# A nanobody for the DUF6292 domain-containing protein of Pseudonocardiaceae, one replacement at a time

The target was the DUF6292 domain-containing protein from Pseudonocardiaceae.

Target sequence: MDADTTDDLSRGLAAYVHAVAKALDVPVEGTTCEVSDTATAYLALATRLANYPDHDLMLVWSEQHGWEAAVETEPGVVTEVIAYFGDEPLPEPGQVLAFVRAIVEGRHWGGSRPTFSTVDNRRELAARSSRYITGRDSDT

Starting nanobody: QVQLVESGGGLVQAEGSLRLSCLVSGDTSDSISMGWYRQAPGKQREFVARIYLGVFPTYADSVRGRFTISKDNSKKTLYLQMGSLQPEDTAVYYCRLKGDDVYWGQGTQVTVSS

Computed backbone of the complex, before any changes:
């Protein structure tokens, strides 16, 4: 893994996550994104499910598993994964919205936990996410 | 096309109460969130409260415990019950709906006198 690929992914992933946040009506302050030995992101949805009334719903992204919906049962320490998006690491922002709608409405999404390769994956992730850097950013 | 019309603003004394209404018309089947924002003179518009995807409401820290957002689907109306009003709550209050696009109402003035 070279430094150029890590830098490219860092910019692309941040732009992608912001596009997802915009589609979900999440302010940029509710997002975090980190690319180091691992690549991860978090979105705070600032809402709760009926069956988890004491815990905020969040989205977690990792390069190994893609999008997951989770609740934070102890802040900064314990999360419980409720659902996995499935076998696509970079779904369109509208597909992530559909995933969140299903969870909030109590519908089964049907995705199983994927495991994506991390060996050569970053160059392709960087290339795919880069389109969001050059996308139209007129609403923020 | 979605249209939002706010009502219920007015002049009220500190510690008083008001209820704002937002009548929603048009196709809202793809809505993501509905909520209230406010803008005081010379300030940026700020978040007040929202209902996200029909789940628990979320509030700005400055209004938590004093304001309550609710929705009556049969009347297509979003409400903001405002209690323990303070002069700092003086602003134009806007109803906002996020679907594919963002829609705003024209606003209703709330003025809280000391």

Everything that follows, structures and outcomes alike, was computed from a model's view of the interface; nothing was measured at the bench.

## p.Ile32Tyr

The first candidate carried p.Ile32Tyr, within the binding region of the binder, and this replacement was predicted to strongly disfavor binding to the target. The starting design therefore remained the running best. Residue 32, counting straight along the chain, sits in the nanobody's first binding loop, CDR1. There the binder's Ile32 had rested against the target's Leu97. With Tyr32 the model could not settle on a trustworthy arrangement, so no new contacts can be read. A likely reason is that the larger side chain, with its polar hydroxyl, suited this greasy spot poorly.

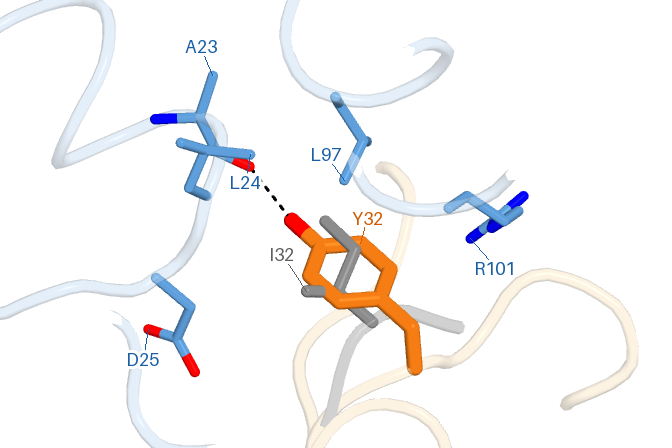
The p.Ile32Tyr replacement, with the old side chain in gray, the new one in orange and the target's Ala23, Leu24, Asp25, Leu97 and Arg101 in blue. Each close-up shows one of several predicted models, with close polar atoms joined by dashes; the text follows the consensus of the predictions, so the two can differ.

## p.Tyr52Phe

Following p.Tyr52Phe, the target was predicted to be bound worse than by the running best, so the replacement was dropped. Residue 52 lies in CDR2, the second binding loop. The binder's Tyr52 had hydrogen-bonded to the backbone of the target's Leu24 while packing against Leu24 and Thr47. Phe52 kept both packing partners and even reached the target's Val100, but the hydrogen bond was gone. Phenylalanine is tyrosine without the hydroxyl, so the missing bond probably cost more than the extra packing returned.

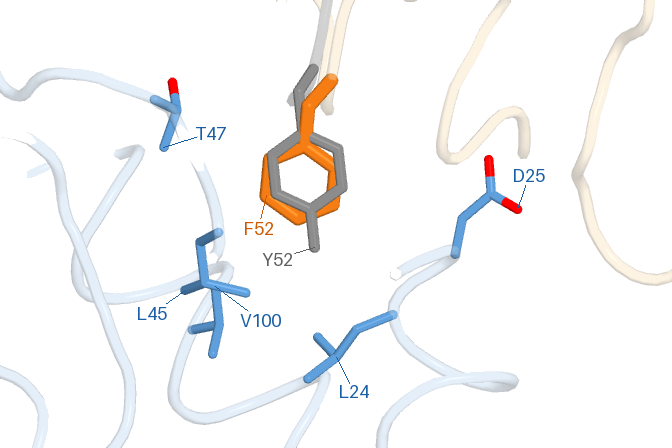
The p.Tyr52Phe replacement beside the target's Leu24, Asp25, Leu45, Thr47 and Val100.

## p.Ile32Val

Versus the running best, still the starting design, p.Ile32Val was predicted to bind better, and it became the new running best. This was CDR1 again, at the spot facing the target's Leu97. The binder's Val32 held on to Leu97 and also touched the target's Leu24. Valine is as greasy as isoleucine but slightly smaller, which may have let it sit more comfortably between two leucines.

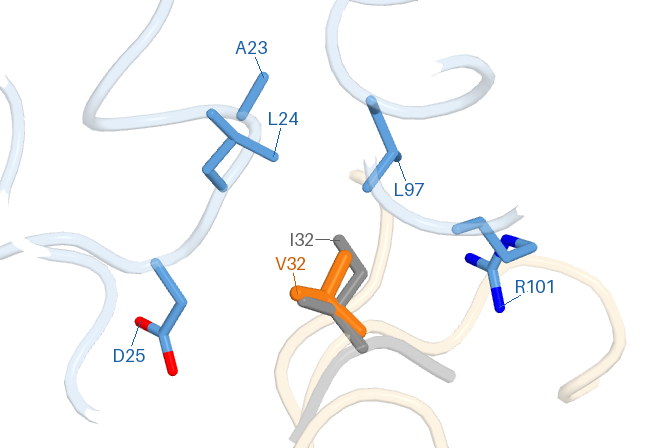
The p.Ile32Val replacement beside the target's Ala23, Leu24, Asp25, Leu97 and Arg101.

## p.Val32Lys

Were the binder to take on p.Val32Lys, the predicted result would be a large loss of binding. Val32 stayed. In the running best, that side chain lay against the target's Leu24 and Leu97. For Lys32 the model gave no arrangement it could stand behind, so the contacts themselves are silent. The chemistry suggests a reason: lysine carries a positive charge, and two leucines offer it nothing to pair with.

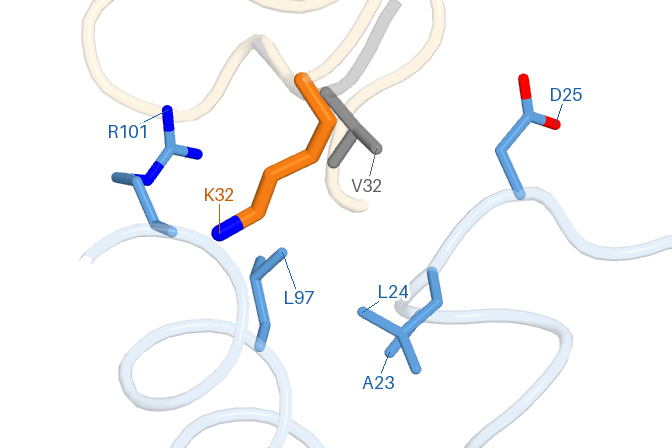
The p.Val32Lys replacement, laid onto the earlier design's pose, beside the target's Ala23, Leu24, Asp25, Leu97 and Arg101.

## p.Phe56Ile

Within the binding region of the binder, p.Phe56Ile was predicted to have a neutral influence on binding to the target. It was not carried forward. Residue 56 belongs to CDR2, where the binder's Phe56 leaned on the target's Thr47 and Arg48. Ile56 left both and settled against the target's Val104 instead. Both side chains are hydrophobic, and one set of greasy contacts seems to have stood in for the other.

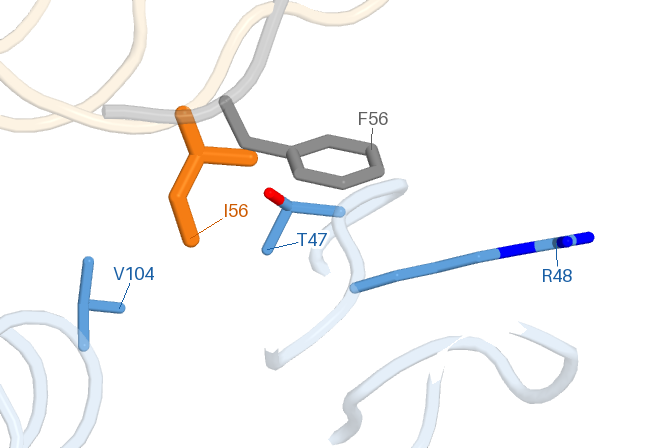
The p.Phe56Ile replacement beside the target's Thr47, Arg48 and Val104.

## p.Arg96His

Following p.Arg96His, the target was predicted to be bound far worse than by the running best, which kept its arginine. Residue 96 is in CDR3, the third binding loop, and the binder's Arg96 had formed a salt bridge with the target's Asp25. His96 made no lasting contact with the target. Elsewhere, the binder's Arg50 lost its hydrogen bond to the backbone of Asp25, and the binder's Leu53 came away from the target's Arg101. Histidine is shorter and often uncharged, so it was probably a weak substitute opposite an acid.

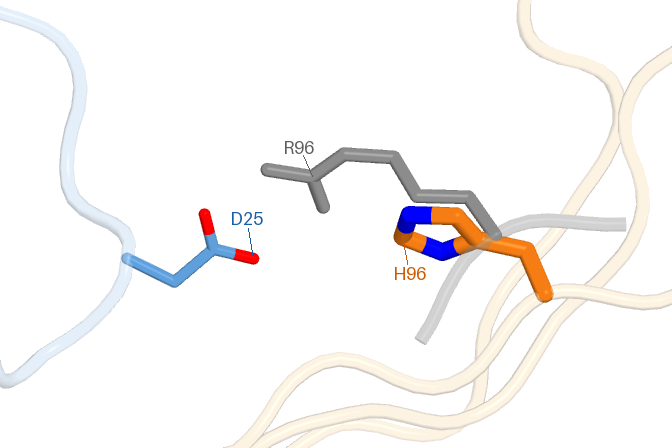
The p.Arg96His replacement beside the target's Asp25.

## p.Arg96Glu

Versus the running best, p.Arg96Glu was predicted to bind far worse, and Arg96 stayed once more. The contact at stake was the same CDR3 salt bridge to the target's Asp25. With Glu96 the model found no arrangement worth trusting. The inference here is simple: glutamate is negative, as is Asp25, so an attraction would have become a repulsion.

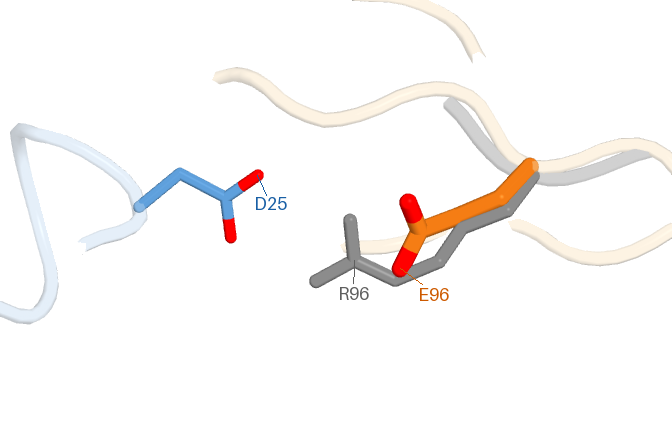
The p.Arg96Glu replacement, laid onto the earlier design's pose, beside the target's Asp25.

## p.Leu53Asn

Were the binder to take on p.Leu53Asn, the predicted result would be a large loss of binding, and the running best was left alone. In CDR2, the binder's Leu53 had packed against the target's Arg101 and Val104. Asn53 left the model without a dependable arrangement, so its contacts could not be compared. Asparagine is polar and a poor partner for a valine, which probably explains at least part of the loss.

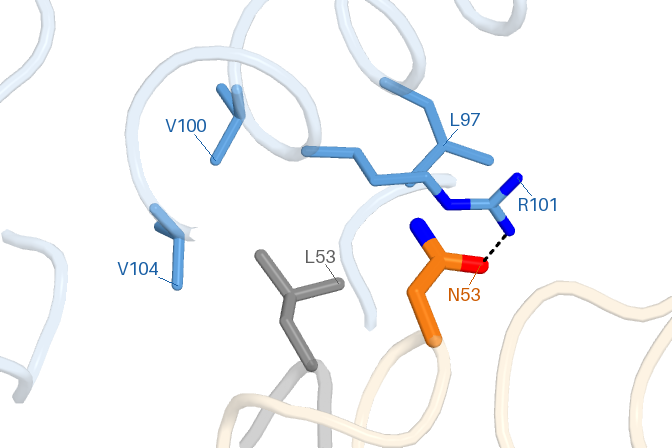
The p.Leu53Asn replacement beside the target's Leu97, Val100, Arg101 and Val104.

## p.Ser33Asn

Within the binding region of the binder, p.Ser33Asn was predicted to disfavor binding to the target, so Ser33 was retained. This CDR1 serine had hydrogen-bonded to the target's Asp25, and Asn33 did the same. The damage appeared next door: the binder's Arg50 lost both its salt bridge to Asp25 and its hydrogen bond to that residue's backbone, and the binder's Tyr52 no longer packed on the target's Leu24. Asparagine is bulkier than serine, and may have crowded its neighbors.

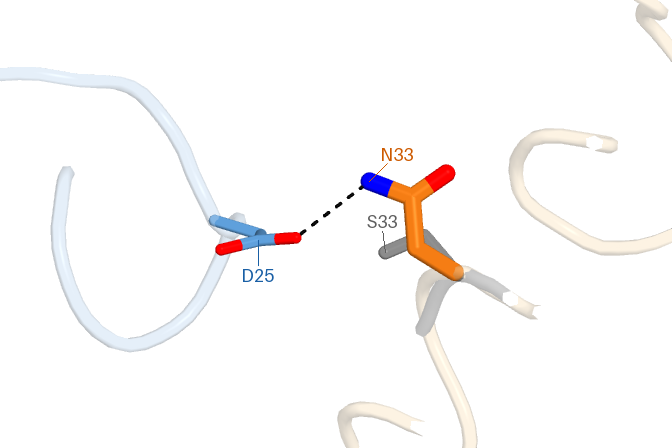
The p.Ser33Asn replacement beside the target's Asp25.

## p.Leu53Met

Following p.Leu53Met, the target was predicted to be bound about as well as by the running best, and the replacement was not adopted. The binder's Met53 kept Leu53's two partners in the target, Arg101 and Val104, and added Val100. Methionine is hydrophobic and similar in size to leucine, which fits the near-identical result. The additional contact brought no clear predicted gain.

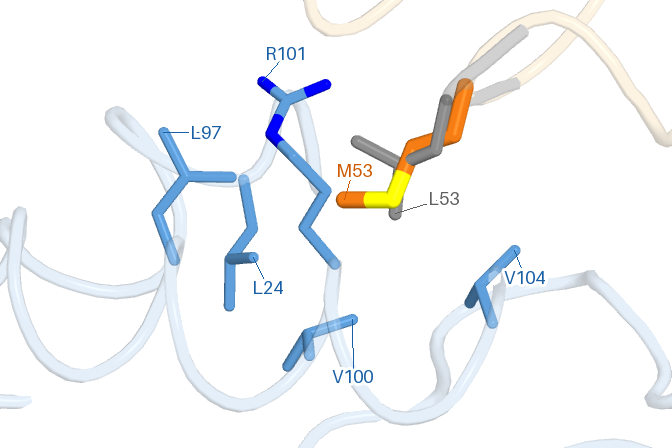
The p.Leu53Met replacement beside the target's Leu24, Leu97, Val100, Arg101 and Val104.

## p.Tyr52Trp

Versus the running best, p.Tyr52Trp was predicted to bind better, and the running best now carried Trp52 alongside Val32. The binder's Trp52 kept the CDR2 hydrogen bond to the backbone of the target's Leu24. Its packing stayed on Thr47, left Leu24, and spread to the target's Val26, Leu45 and Val100. Nearby, the binder's Phe56 exchanged the target's Arg48 for Val104. Tryptophan offers a larger aromatic surface and can still hydrogen-bond, a combination that plausibly accounts for the gain.

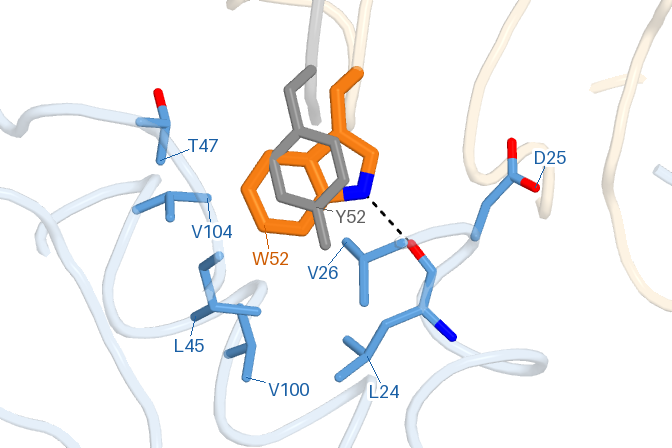
The p.Tyr52Trp replacement beside the target's Leu24, Asp25, Val26, Leu45, Thr47, Val100 and Val104.

## p.Thr58Gln

Were the binder to take on p.Thr58Gln, the predicted result would be an improvement in binding. It was taken on, joining Val32 and Trp52 in the running best. The binder's Thr58, at the far end of CDR2, had made no lasting contact with the target. Gln58 hydrogen-bonded to the backbone of the target's Leu45 and Ala46 and packed on Ala46, while the binder's Trp52 gave up Val26. Glutamine is longer than threonine and ends in a polar amide, so it could probably reach backbone that threonine could not.

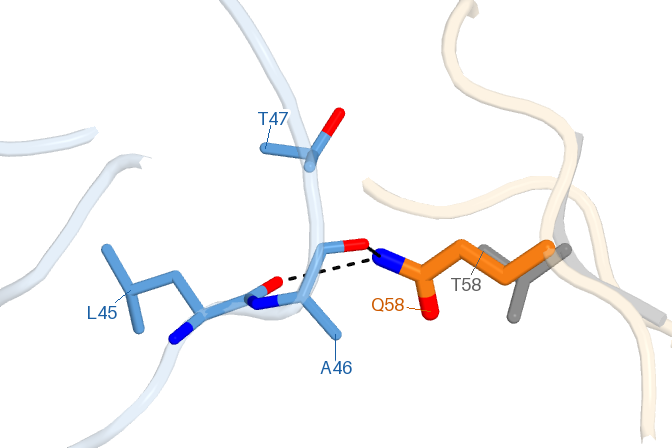
The p.Thr58Gln replacement beside the target's Leu45, Ala46 and Thr47.

## p.Ser31Glu

Within the binding region of the binder, p.Ser31Glu was predicted to have a neutral influence on binding to the target, and Ser31 stayed. At this CDR1 position it is the binder's own backbone that hydrogen-bonds to the target's Arg101, and that bond survived the replacement. Since the side chain was not the part making contact, a small effect is unsurprising.

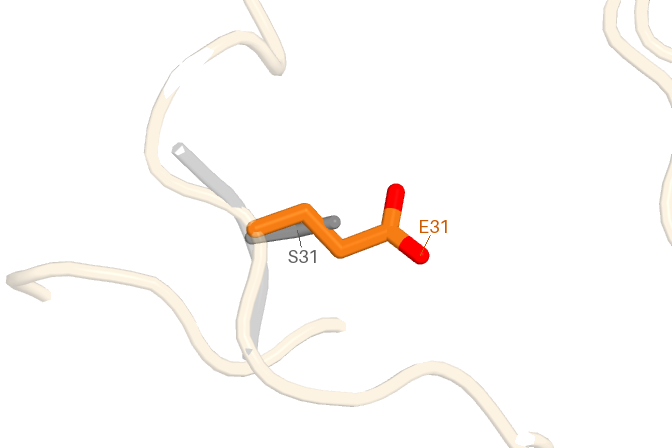
The p.Ser31Glu replacement, with no target residue close enough to be drawn.

## p.Gly99Ala

Following p.Gly99Ala, the target was predicted to be bound about as well as by the running best, which went forward unchanged. Neither the binder's Gly99, in CDR3, nor Ala99 held any steady contact with the target. The replacement adds only a methyl group, and it apparently met nothing there.

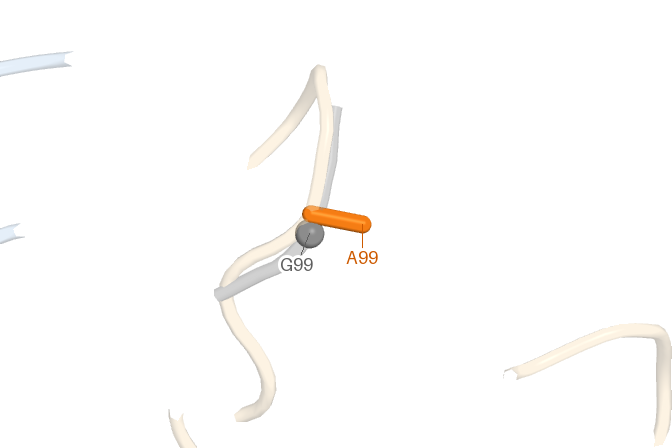
The p.Gly99Ala replacement, with no target residue close enough to be drawn.

## p.Met34Ile

Versus the running best, p.Met34Ile was predicted to bind about equally well, and Met34 was kept. This residue closes CDR1 but made no steady contact with the target, before or after. One hydrophobic side chain replaced another away from the interface, which probably left little to gain or lose.

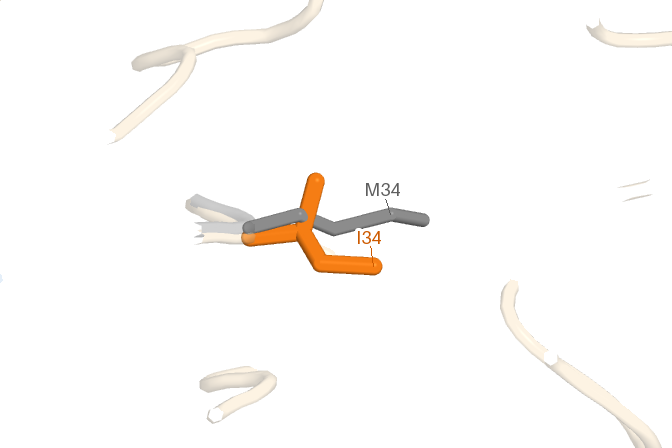
The p.Met34Ile replacement, with no target residue close enough to be drawn.

## p.Thr28Ser

Were the binder to take on p.Thr28Ser, the predicted result would be essentially no change in binding, and Thr28 remained. The position is early in CDR1, and neither side chain touched the target steadily. Both are small and carry a hydroxyl, so the flat outcome fits.

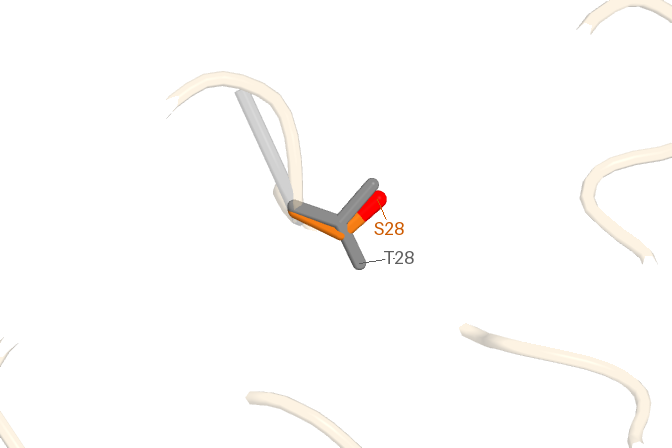
The p.Thr28Ser replacement, with no target residue close enough to be drawn.

## p.Trp52Arg

Within the binding region of the binder, p.Trp52Arg was predicted to strongly disfavor binding to the target, so Trp52 stayed. In the running best, it hydrogen-bonded to the backbone of the target's Leu24 and packed on Leu45 and Thr47. Arg52 gave no arrangement the model could vouch for. Arginine can hydrogen-bond too, but it is charged and lacks the aromatic ring, which may be what this position missed.

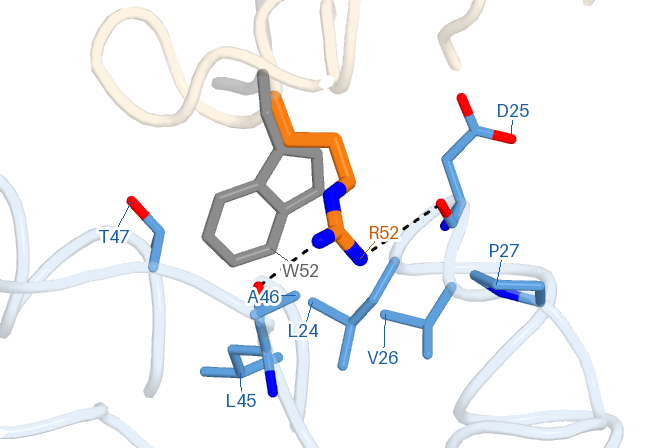
The p.Trp52Arg replacement beside the target's Leu24, Asp25, Val26, Pro27, Leu45, Ala46 and Thr47.

## The design that remained

The overall best was the candidate that brought in p.Thr58Gln, on top of p.Ile32Val and p.Tyr52Trp. Together, the three replacements were predicted to bind far better than the starting design.

Final nanobody: QVQLVESGGGLVQAEGSLRLSCLVSGDTSDSVSMGWYRQAPGKQREFVARIWLGVFPQYADSVRGRFTISKDNSKKTLYLQMGSLQPEDTAVYYCRLKGDDVYWGQGTQVTVSS

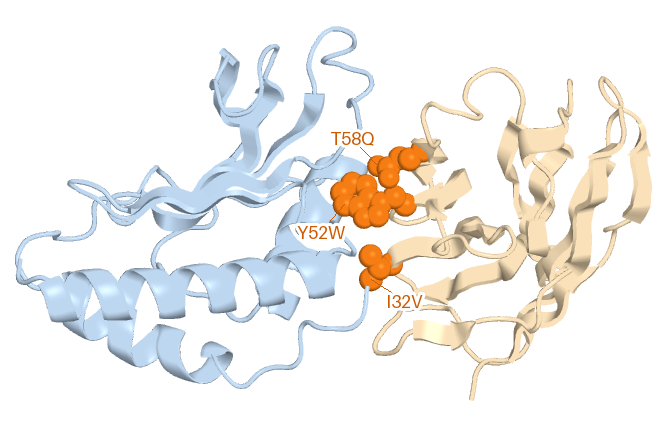
The whole final complex, with the target in pale blue, the binder in pale orange and the side chains that differ from the start as orange spheres.

## What this target wants from a binder

The predictions favored a binder that matched two neighboring surfaces of the target, one greasy and one acidic.

On the greasy side, position 32 wanted a compact aliphatic side chain against Leu24 and Leu97: valine was favored over isoleucine, while tyrosine and lysine fared far worse. Position 53 accepted leucine or methionine near Arg101 and Val104, but not asparagine. Position 56 tolerated either phenylalanine or isoleucine.

Position 52 favored an aromatic ring that could also hydrogen-bond to the backbone of Leu24. Tryptophan did best, tyrosine came next, phenylalanine fell behind and arginine failed badly. At position 58, a side chain long and polar enough to reach the backbone of Leu45 and Ala46 was favored, though only glutamine was tried in place of threonine.

On the acidic side, Asp25 called for positive charge. Arg96 was best left alone, since neither histidine nor glutamate could replace it. Arg50 met the same aspartate but was never varied, so its importance is an inference. Ser33 was better kept small.

The predictions advise against putting charge at positions 32 or 52, or a polar side chain at 53. They also suggest expecting little from conservative replacements at positions that do not touch the target.